# Fitting a nanobody to bacterial thioredoxin 1

This site on thioredoxin 1 mixes nonpolar side chains with acids, amides and exposed backbone. A binder must cover the greasy parts without depriving the polar groups of partners.

Target: MADVYKTETITRAEVDSLDGVTVLDFGTNWCGHCRSAEPHIERALAEYPQINHIKVEDGPGRPLGRSYRVKLWPTLVFVRLGQELARVVRPTDAKVVGDAAAQATIPLSD

Starting nanobody: QVQLQESGGGLVQPGGSLRLSCAASGFTVEYYLMSWVRQAPGEGREWVSSISGSKGKTYYADSVKGRFTIARDNVKNTLYLLMDSLKSDDTAVYYCARNRYNDPTLFSSWGQGTQVTVSS

Structure prediction before any mutation:
Amino acid sequence: MADVYKTETITRAEVDSLDGVTVLDFGTNWCGHCRSAEPHIERALAEYPQINHIKVEDGPGRPLGRSYRVKLWPTLVFVRLGQELARVVRPTDAKVVGDAAAQATIPLSD
Amino acid sequence: QVQLQESGGGLVQPGGSLRLSCAASGFTVEYYLMSWVRQAPGEGREWVSSISGSKGKTYYADSVKGRFTIARDNVKNTLYLLMDSLKSDDTAVYYCARNRYNDPTLFSSWGQGTQVTVSS
Repeated sequence: MADVYKTETITRAEVDSLDGVTVLDFGTNWCGHCRSAEPHIERALAEYPQINHIKVEDGPGRPLGRSYRVKLWPTLVFVRLGQELARVVRPTDAKVVGDAAAQATIPLSD
Repeated sequence: QVQLQESGGGLVQPGGSLRLSCAASGFTVEYYLMSWVRQAPGEGREWVSSISGSKGKTYYADSVKGRFTIARDNVKNTLYLLMDSLKSDDTAVYYCARNRYNDPTLFSSWGQGTQVTVSS
């Protein structure tokens, strides 16, 4: 089940330590908006193999989603080294996701 | 602390097979680009194969395509290199490495290496 939302095993501290661009994709496997958004997300992220895509099952009391103040599913949060770089809520096309991915992969200033 | 420990090397005849393992601790391999890199005697290090983070997309050097398979076990937090149809040219110390910034040319951590010797 490689592309399903999974119960979180990564902590917020571990997320904050990731040095590569990561998108946290918060949702559920039964969510209609999540299913509708999935082809757009997959198409957009296929152009960014350097972005690590972690699908996290969210719900009441789940620490990771609460720490990012996730309110709607799916919510994509692009992060690197503890910094949120972009956020997309309920994307309706691949361009919205692709624009966020492009923003998140702009090289950081040294 | 980040640690990578390779095992599974040895002496094998041409045409033989080996499976290398890399046990990781201090981080979760699923979230990083991970690589195998080898160094033959008197040579520089040569990239062999990589596997991307969550999607597990695999990449291979031309010299090993069709013969080697990179894989991982996220439950055991372990990276593998399955080597088939080994040739004398594959003789080298094989290193497991974690890439930096998910960049296939940058490395942040290395294992100690495991010797693979292919001799007739």

Numbering is sequential along each chain, not by antibody convention. Initially, the binder's CDR1 loop meets target Ile10, Glu14, Leu18, Asn52 and Ile54; CDR2 meets Asp3, Glu42, Asn52 and His53; and CDR3 meets Asp19, Gly20 and Gln50.

All structures here are predictions, and outcomes are computed from their interfaces rather than measured. Each mutant modifies the incumbent, the best binder so far, and is compared with it.

## 1. G53P

Problem: Binder Gly53 grazes target Asn52. What does proline do?

Solution: It outperforms in silico and joins the incumbent. Pro53 rests against Asn52 and binder Tyr31 reaches target Leu18, although binder Ser54 loses its hydrogen bonds. Added packing and loop stiffness may compensate.

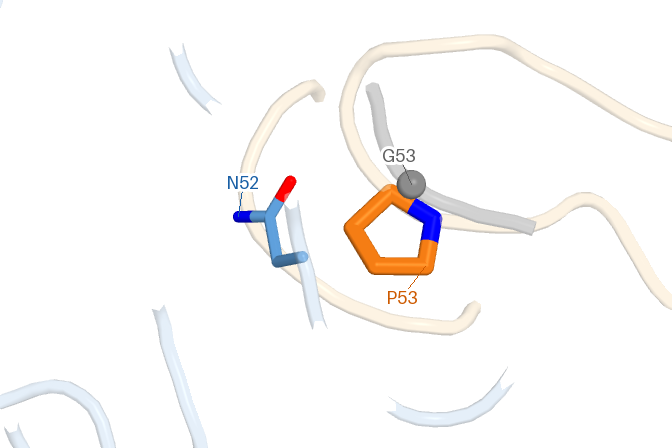
G53P beside target Asn52, with the old side chain gray, the new orange and the target blue. These views use one predicted model apiece and draw its polar contacts as dashes; some don't hold up in repeat predictions, and the text doesn't count them.

## 2. P53S/R100Y

Problem: Binder Pro53 contacts target Asn52, while Arg100 brushes target Asp19. How do serine and tyrosine fare?

Solution: The pair is computed to be strongly unfavorable. No reliable placement emerges, so contacts cannot explain why.

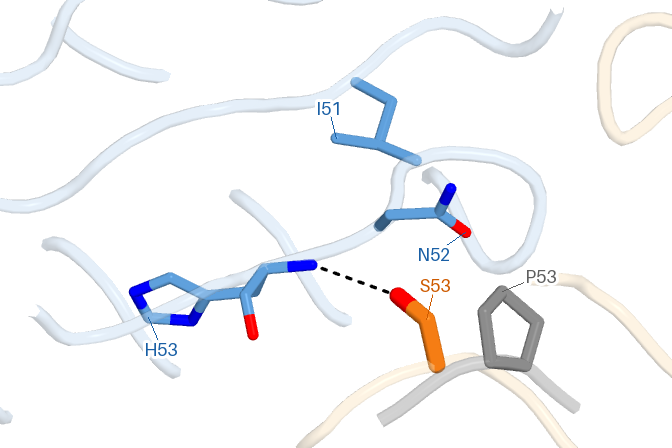
P53S near target Ile51, Asn52 and His53.

## 3. P53W/N102G

Problem: Binder Pro53 meets target Asn52; Asn102 touches target Gly20 and hydrogen-bonds to Gln50's backbone. What about tryptophan and glycine?

Solution: This mutant greatly underperforms in silico, and its position is uncertain. Tryptophan may crowd the interface, or glycine may loosen CDR3.

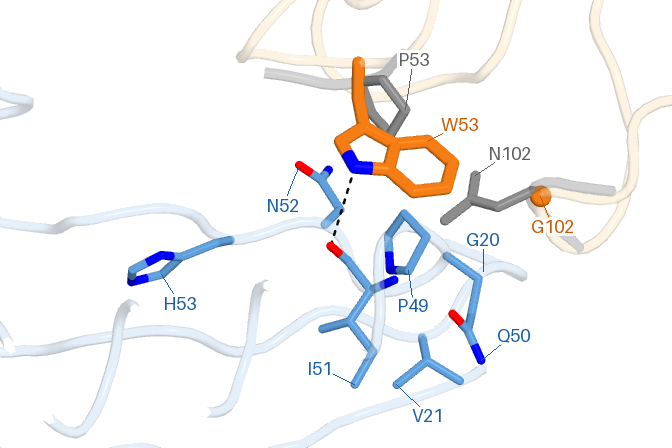
P53W/N102G with target Gly20, Gln50 and Asn52.

## 4. Y31F/Y32D

Problem: Binder Tyr31 hydrogen-bonds to target Thr9 and covers Ile10, Glu14, Leu18 and Ile54; binder Tyr32 also meets Leu18. How do phenylalanine and aspartate compare?

Solution: Together they are computed to be very unfavorable, with no dependable docking. Aspartate plausibly suits neither the target's greasy Leu18 nor its acidic Asp19.

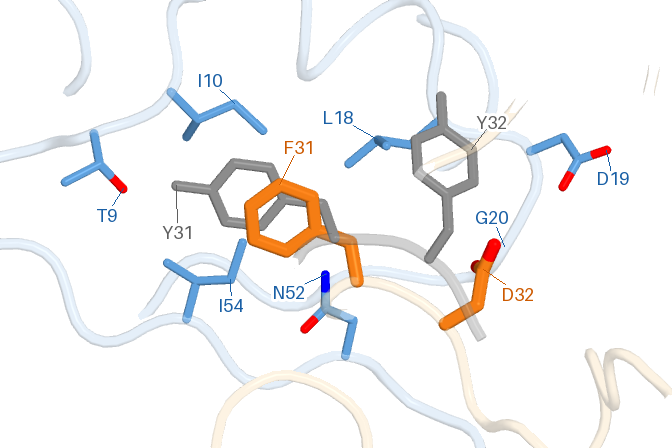
Y31F/Y32D with target Thr9, Ile10, Leu18 and Asp19.

## 5. T28N/N102T

Problem: Binder Thr28 hydrogen-bonds to target Glu14, and Asn102 engages target Gly20 and Gln50. What follows from asparagine and threonine, respectively?

Solution: The mutant far outperforms in silico, and both replacements carry forward. The binder shifts: Asn28 has no stable partner, Thr102 meets target Pro107, and Tyr32 hydrogen-bonds to target Asp19's side chain and backbone. These gains may outweigh losses such as binder Tyr31's bond to target Thr9, but neither replacement can be credited alone.

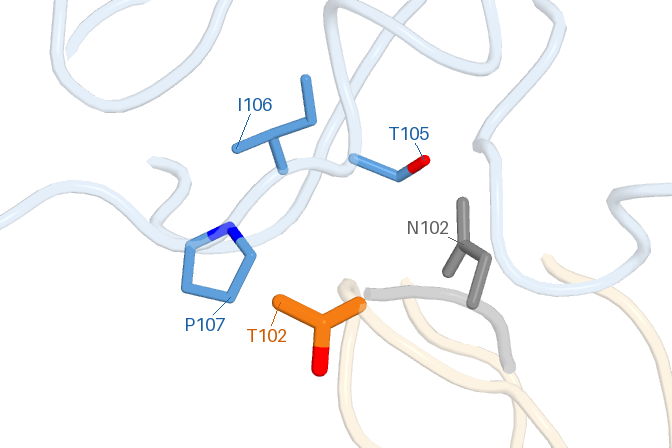
N102T near target Thr105, Ile106 and Pro107, with the old binder overlaid on the new pose.

## 6. L33N

Problem: Binder Leu33 now lies against target Pro49 and Gln50. What does asparagine change?

Solution: It underperforms heavily in silico and cannot be placed reliably. An amide probably covers the proline ring less well than leucine.

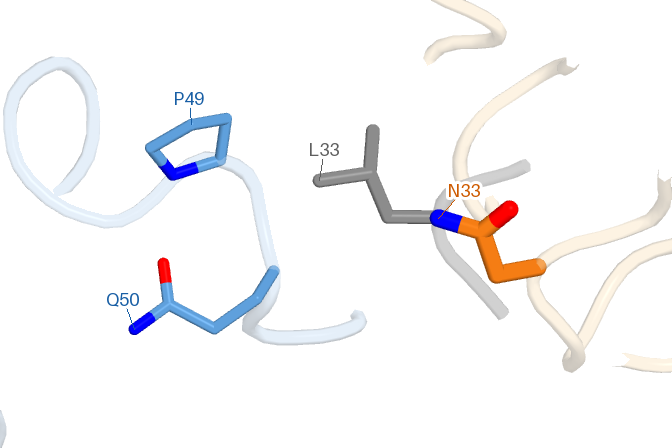
L33N beside target Pro49 and Gln50.

## 7. L33K/K55Q

Problem: Binder Leu33 covers target Pro49 and Gln50; Lys55 forms a salt bridge with target Asp3 and hydrogen-bonds to His53. What if they become lysine and glutamine?

Solution: The result is computed to be highly unfavorable, with no trustworthy arrangement. Putting charge beside Pro49, removing it near Asp3, or both could be responsible.

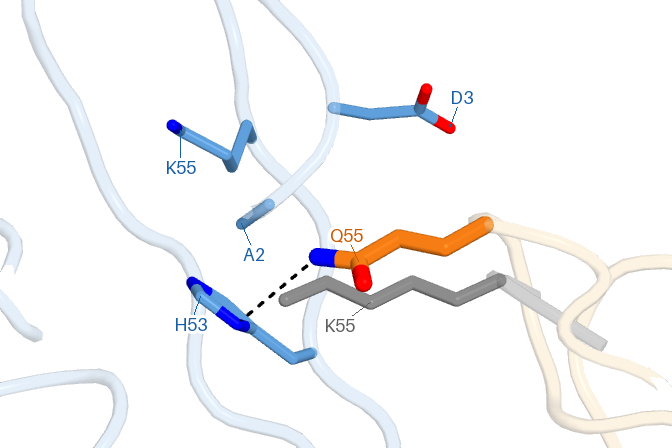
K55Q near target Asp3 and His53.

## 8. Y31F/Y101V

Problem: Binder Tyr31 contacts target Ile10, Leu18 and Asn52. Binder Tyr101 spans target Gly20, Val21, Arg80 and Thr105, its backbone hydrogen-bonding to Gln50. How do phenylalanine and valine perform?

Solution: They underperform in silico. Phe31 keeps its partners, while Val101 loses Arg80 and Thr105, suggesting that shorter reach is the cost. Binder Tyr32 and Pro104 also lose some packing.

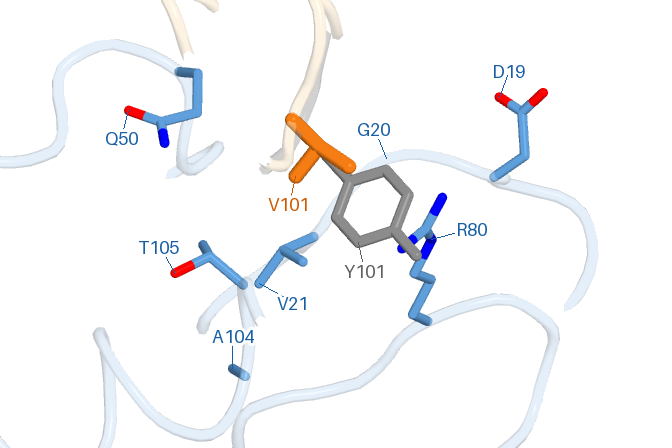
Y101V with target Gly20, Val21, Arg80 and Thr105.

## 9. K55G/Y101D

Problem: Binder Lys55 engages target Asp3 and His53, and Tyr101 covers the patch around target Val21. What do glycine and aspartate bring?

Solution: In silico, the mutant underperforms by a wide margin, leaving its orientation unresolved. Likely liabilities are removing the salt bridge and exchanging a ring for a charge.

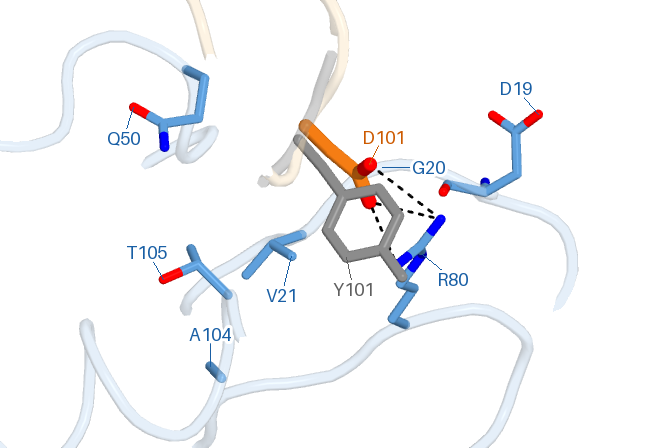
Y101D with target Asp19, Val21 and Arg80.

## 10. P53W/R98N

Problem: Binder Pro53 touches target Asn52, and Arg98 forms a salt bridge with target Asp19. What happens with tryptophan and asparagine?

Solution: The combination is computed to be strongly unfavorable, yielding no credible complex. Either added bulk or lost charge pairing might explain it.

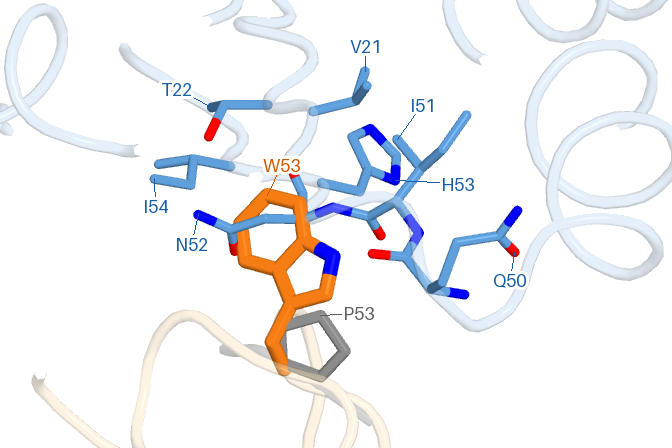
P53W near target Gln50, Asn52 and His53, with the mutant overlaid on the earlier pose.

## 11. S52N

Problem: Binder Ser52 just reaches target Pro49. How does the larger asparagine fare?

Solution: It underperforms sharply in silico. The new side chain contacts Pro49, but binder Tyr32 leaves target Leu18. These modest changes do not clearly explain so large a decline.

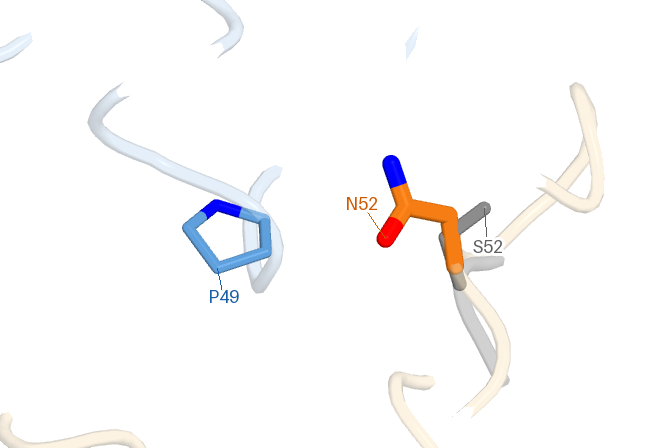
S52N beside target Pro49.

## 12. P53A/R98F

Problem: Binder Pro53 meets target Asn52, while Arg98 pairs with target Asp19. What about alanine and phenylalanine?

Solution: They are computed to be very unfavorable, and the binding geometry is indeterminate. Alanine is unlikely to crowd anything, so lost rigidity or the arginine replacement seems more plausible.

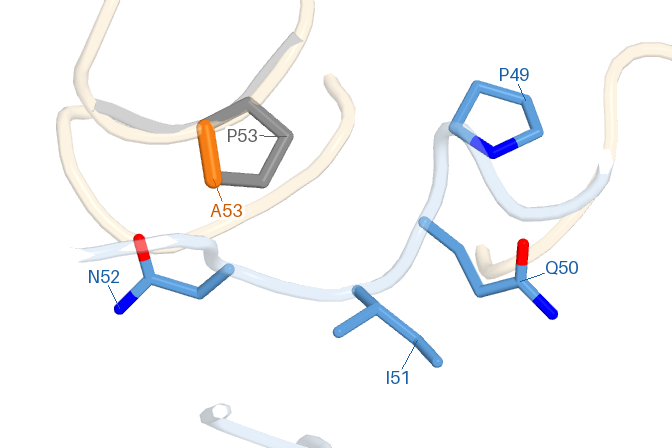
P53A near target Pro49 and Asn52, with the mutant overlaid on the earlier pose.

## 13. S52Y

Problem: Binder Ser52 skims target Pro49. What does an aromatic ring do here?

Solution: Tyrosine greatly underperforms in silico. It contacts target Pro49 and Gln50, but the binder moves and its Tyr32 loses the hydrogen bonds to target Asp19. As with asparagine, extra size may disturb contacts elsewhere.

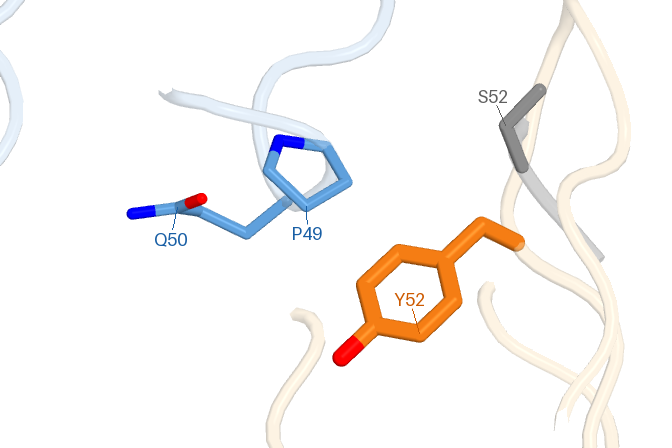
S52Y beside target Pro49 and Gln50.

## 14. Y101L

Problem: Binder Tyr101 engages target Gly20, Val21, Gln50, Arg80 and Thr105. How does leucine compare?

Solution: The replacement is computed to be highly unfavorable. Leu101 touches only target Asp19 and Gly20, binder Arg98 loses its salt bridge, and binder Tyr32 sheds contacts. Hydrophobicity apparently cannot substitute for tyrosine's shape and reach.

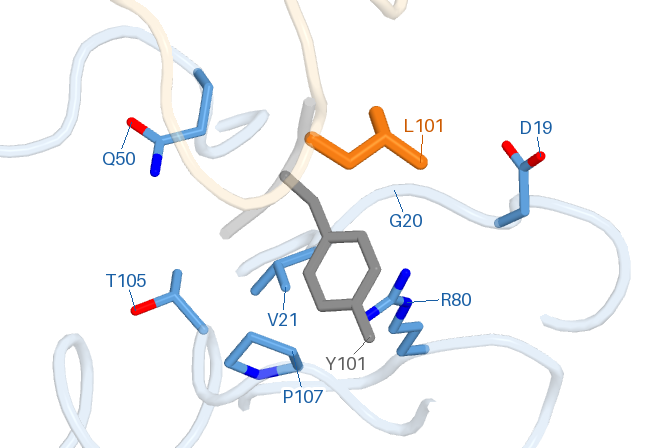
Y101L with target Asp19, Gly20, Val21 and Arg80.

## 15. P104A

Problem: Binder Pro104 sits against target Pro49 and Gln50. What changes with alanine?

Solution: The effect is computed to be roughly neutral, and the incumbent stays. Ala104 keeps the same partners, so the ring seems dispensable.

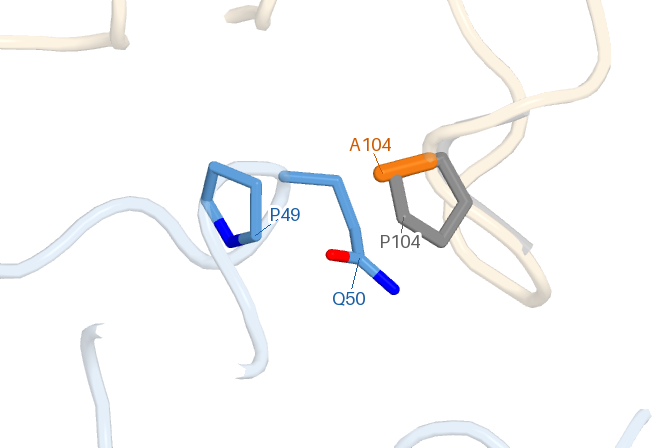
P104A beside target Pro49 and Gln50.

## 16. Y32T/T102L

Problem: Binder Tyr32 covers target Leu18 and hydrogen-bonds to Asp19; Thr102 touches target Pro107. How do threonine and leucine fare?

Solution: The pair underperforms severely in silico, without a convincing placement. Threonine may be too short to reach Asp19, or leucine too bulky beside Pro107.

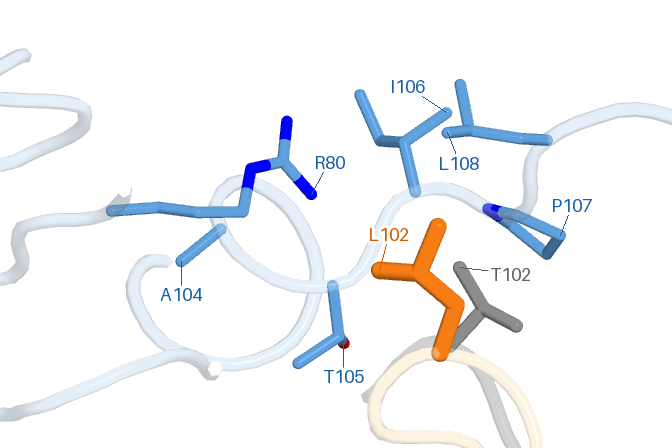
T102L near target Thr105, Ile106 and Pro107.

## What this target wants

The best design, G53P/T28N/N102T, far outperforms the starting nanobody in silico, and its interface is confidently predicted.

Final sequence: QVQLQESGGGLVQPGGSLRLSCAASGFNVEYYLMSWVRQAPGEGREWVSSISPSKGKTYYADSVKGRFTIARDNVKNTLYLLMDSLKSDDTAVYYCARNRYTDPTLFSSWGQGTQVTVSS

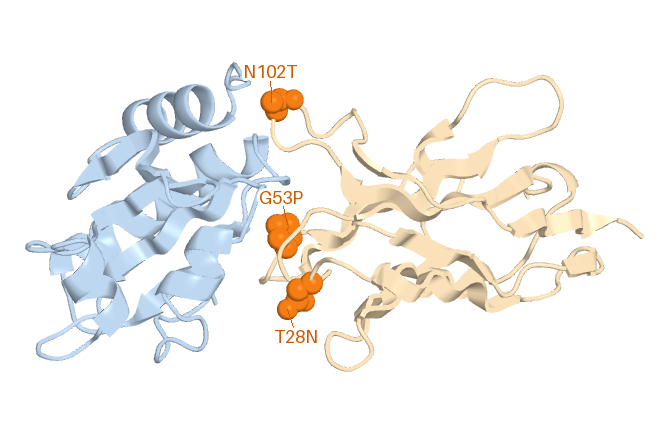
The final complex, with the target pale blue, the binder pale orange and side chains differing from the start as orange spheres.

The predictions favor binder tyrosines at 32, hydrogen-bonding to target Asp19, and at 101, stretching across target Gly20, Val21, Arg80 and Thr105. They also favor nonpolar Leu33 against target Pro49, and Pro53 against target Asn52. Binder Tyr31 supplies a ring over target Ile10 and Leu18.

Paired replacements give less certain support for positive binder residues at 55 and 98, facing target Asp3 and Asp19, and for compact Thr102 beside target Pro107. Binder position 104 accepts proline or alanine.

On the binder, the predictions argue against enlarging Ser52, making Leu33 polar, shortening Tyr101 or Tyr32, and giving up the salt bridges.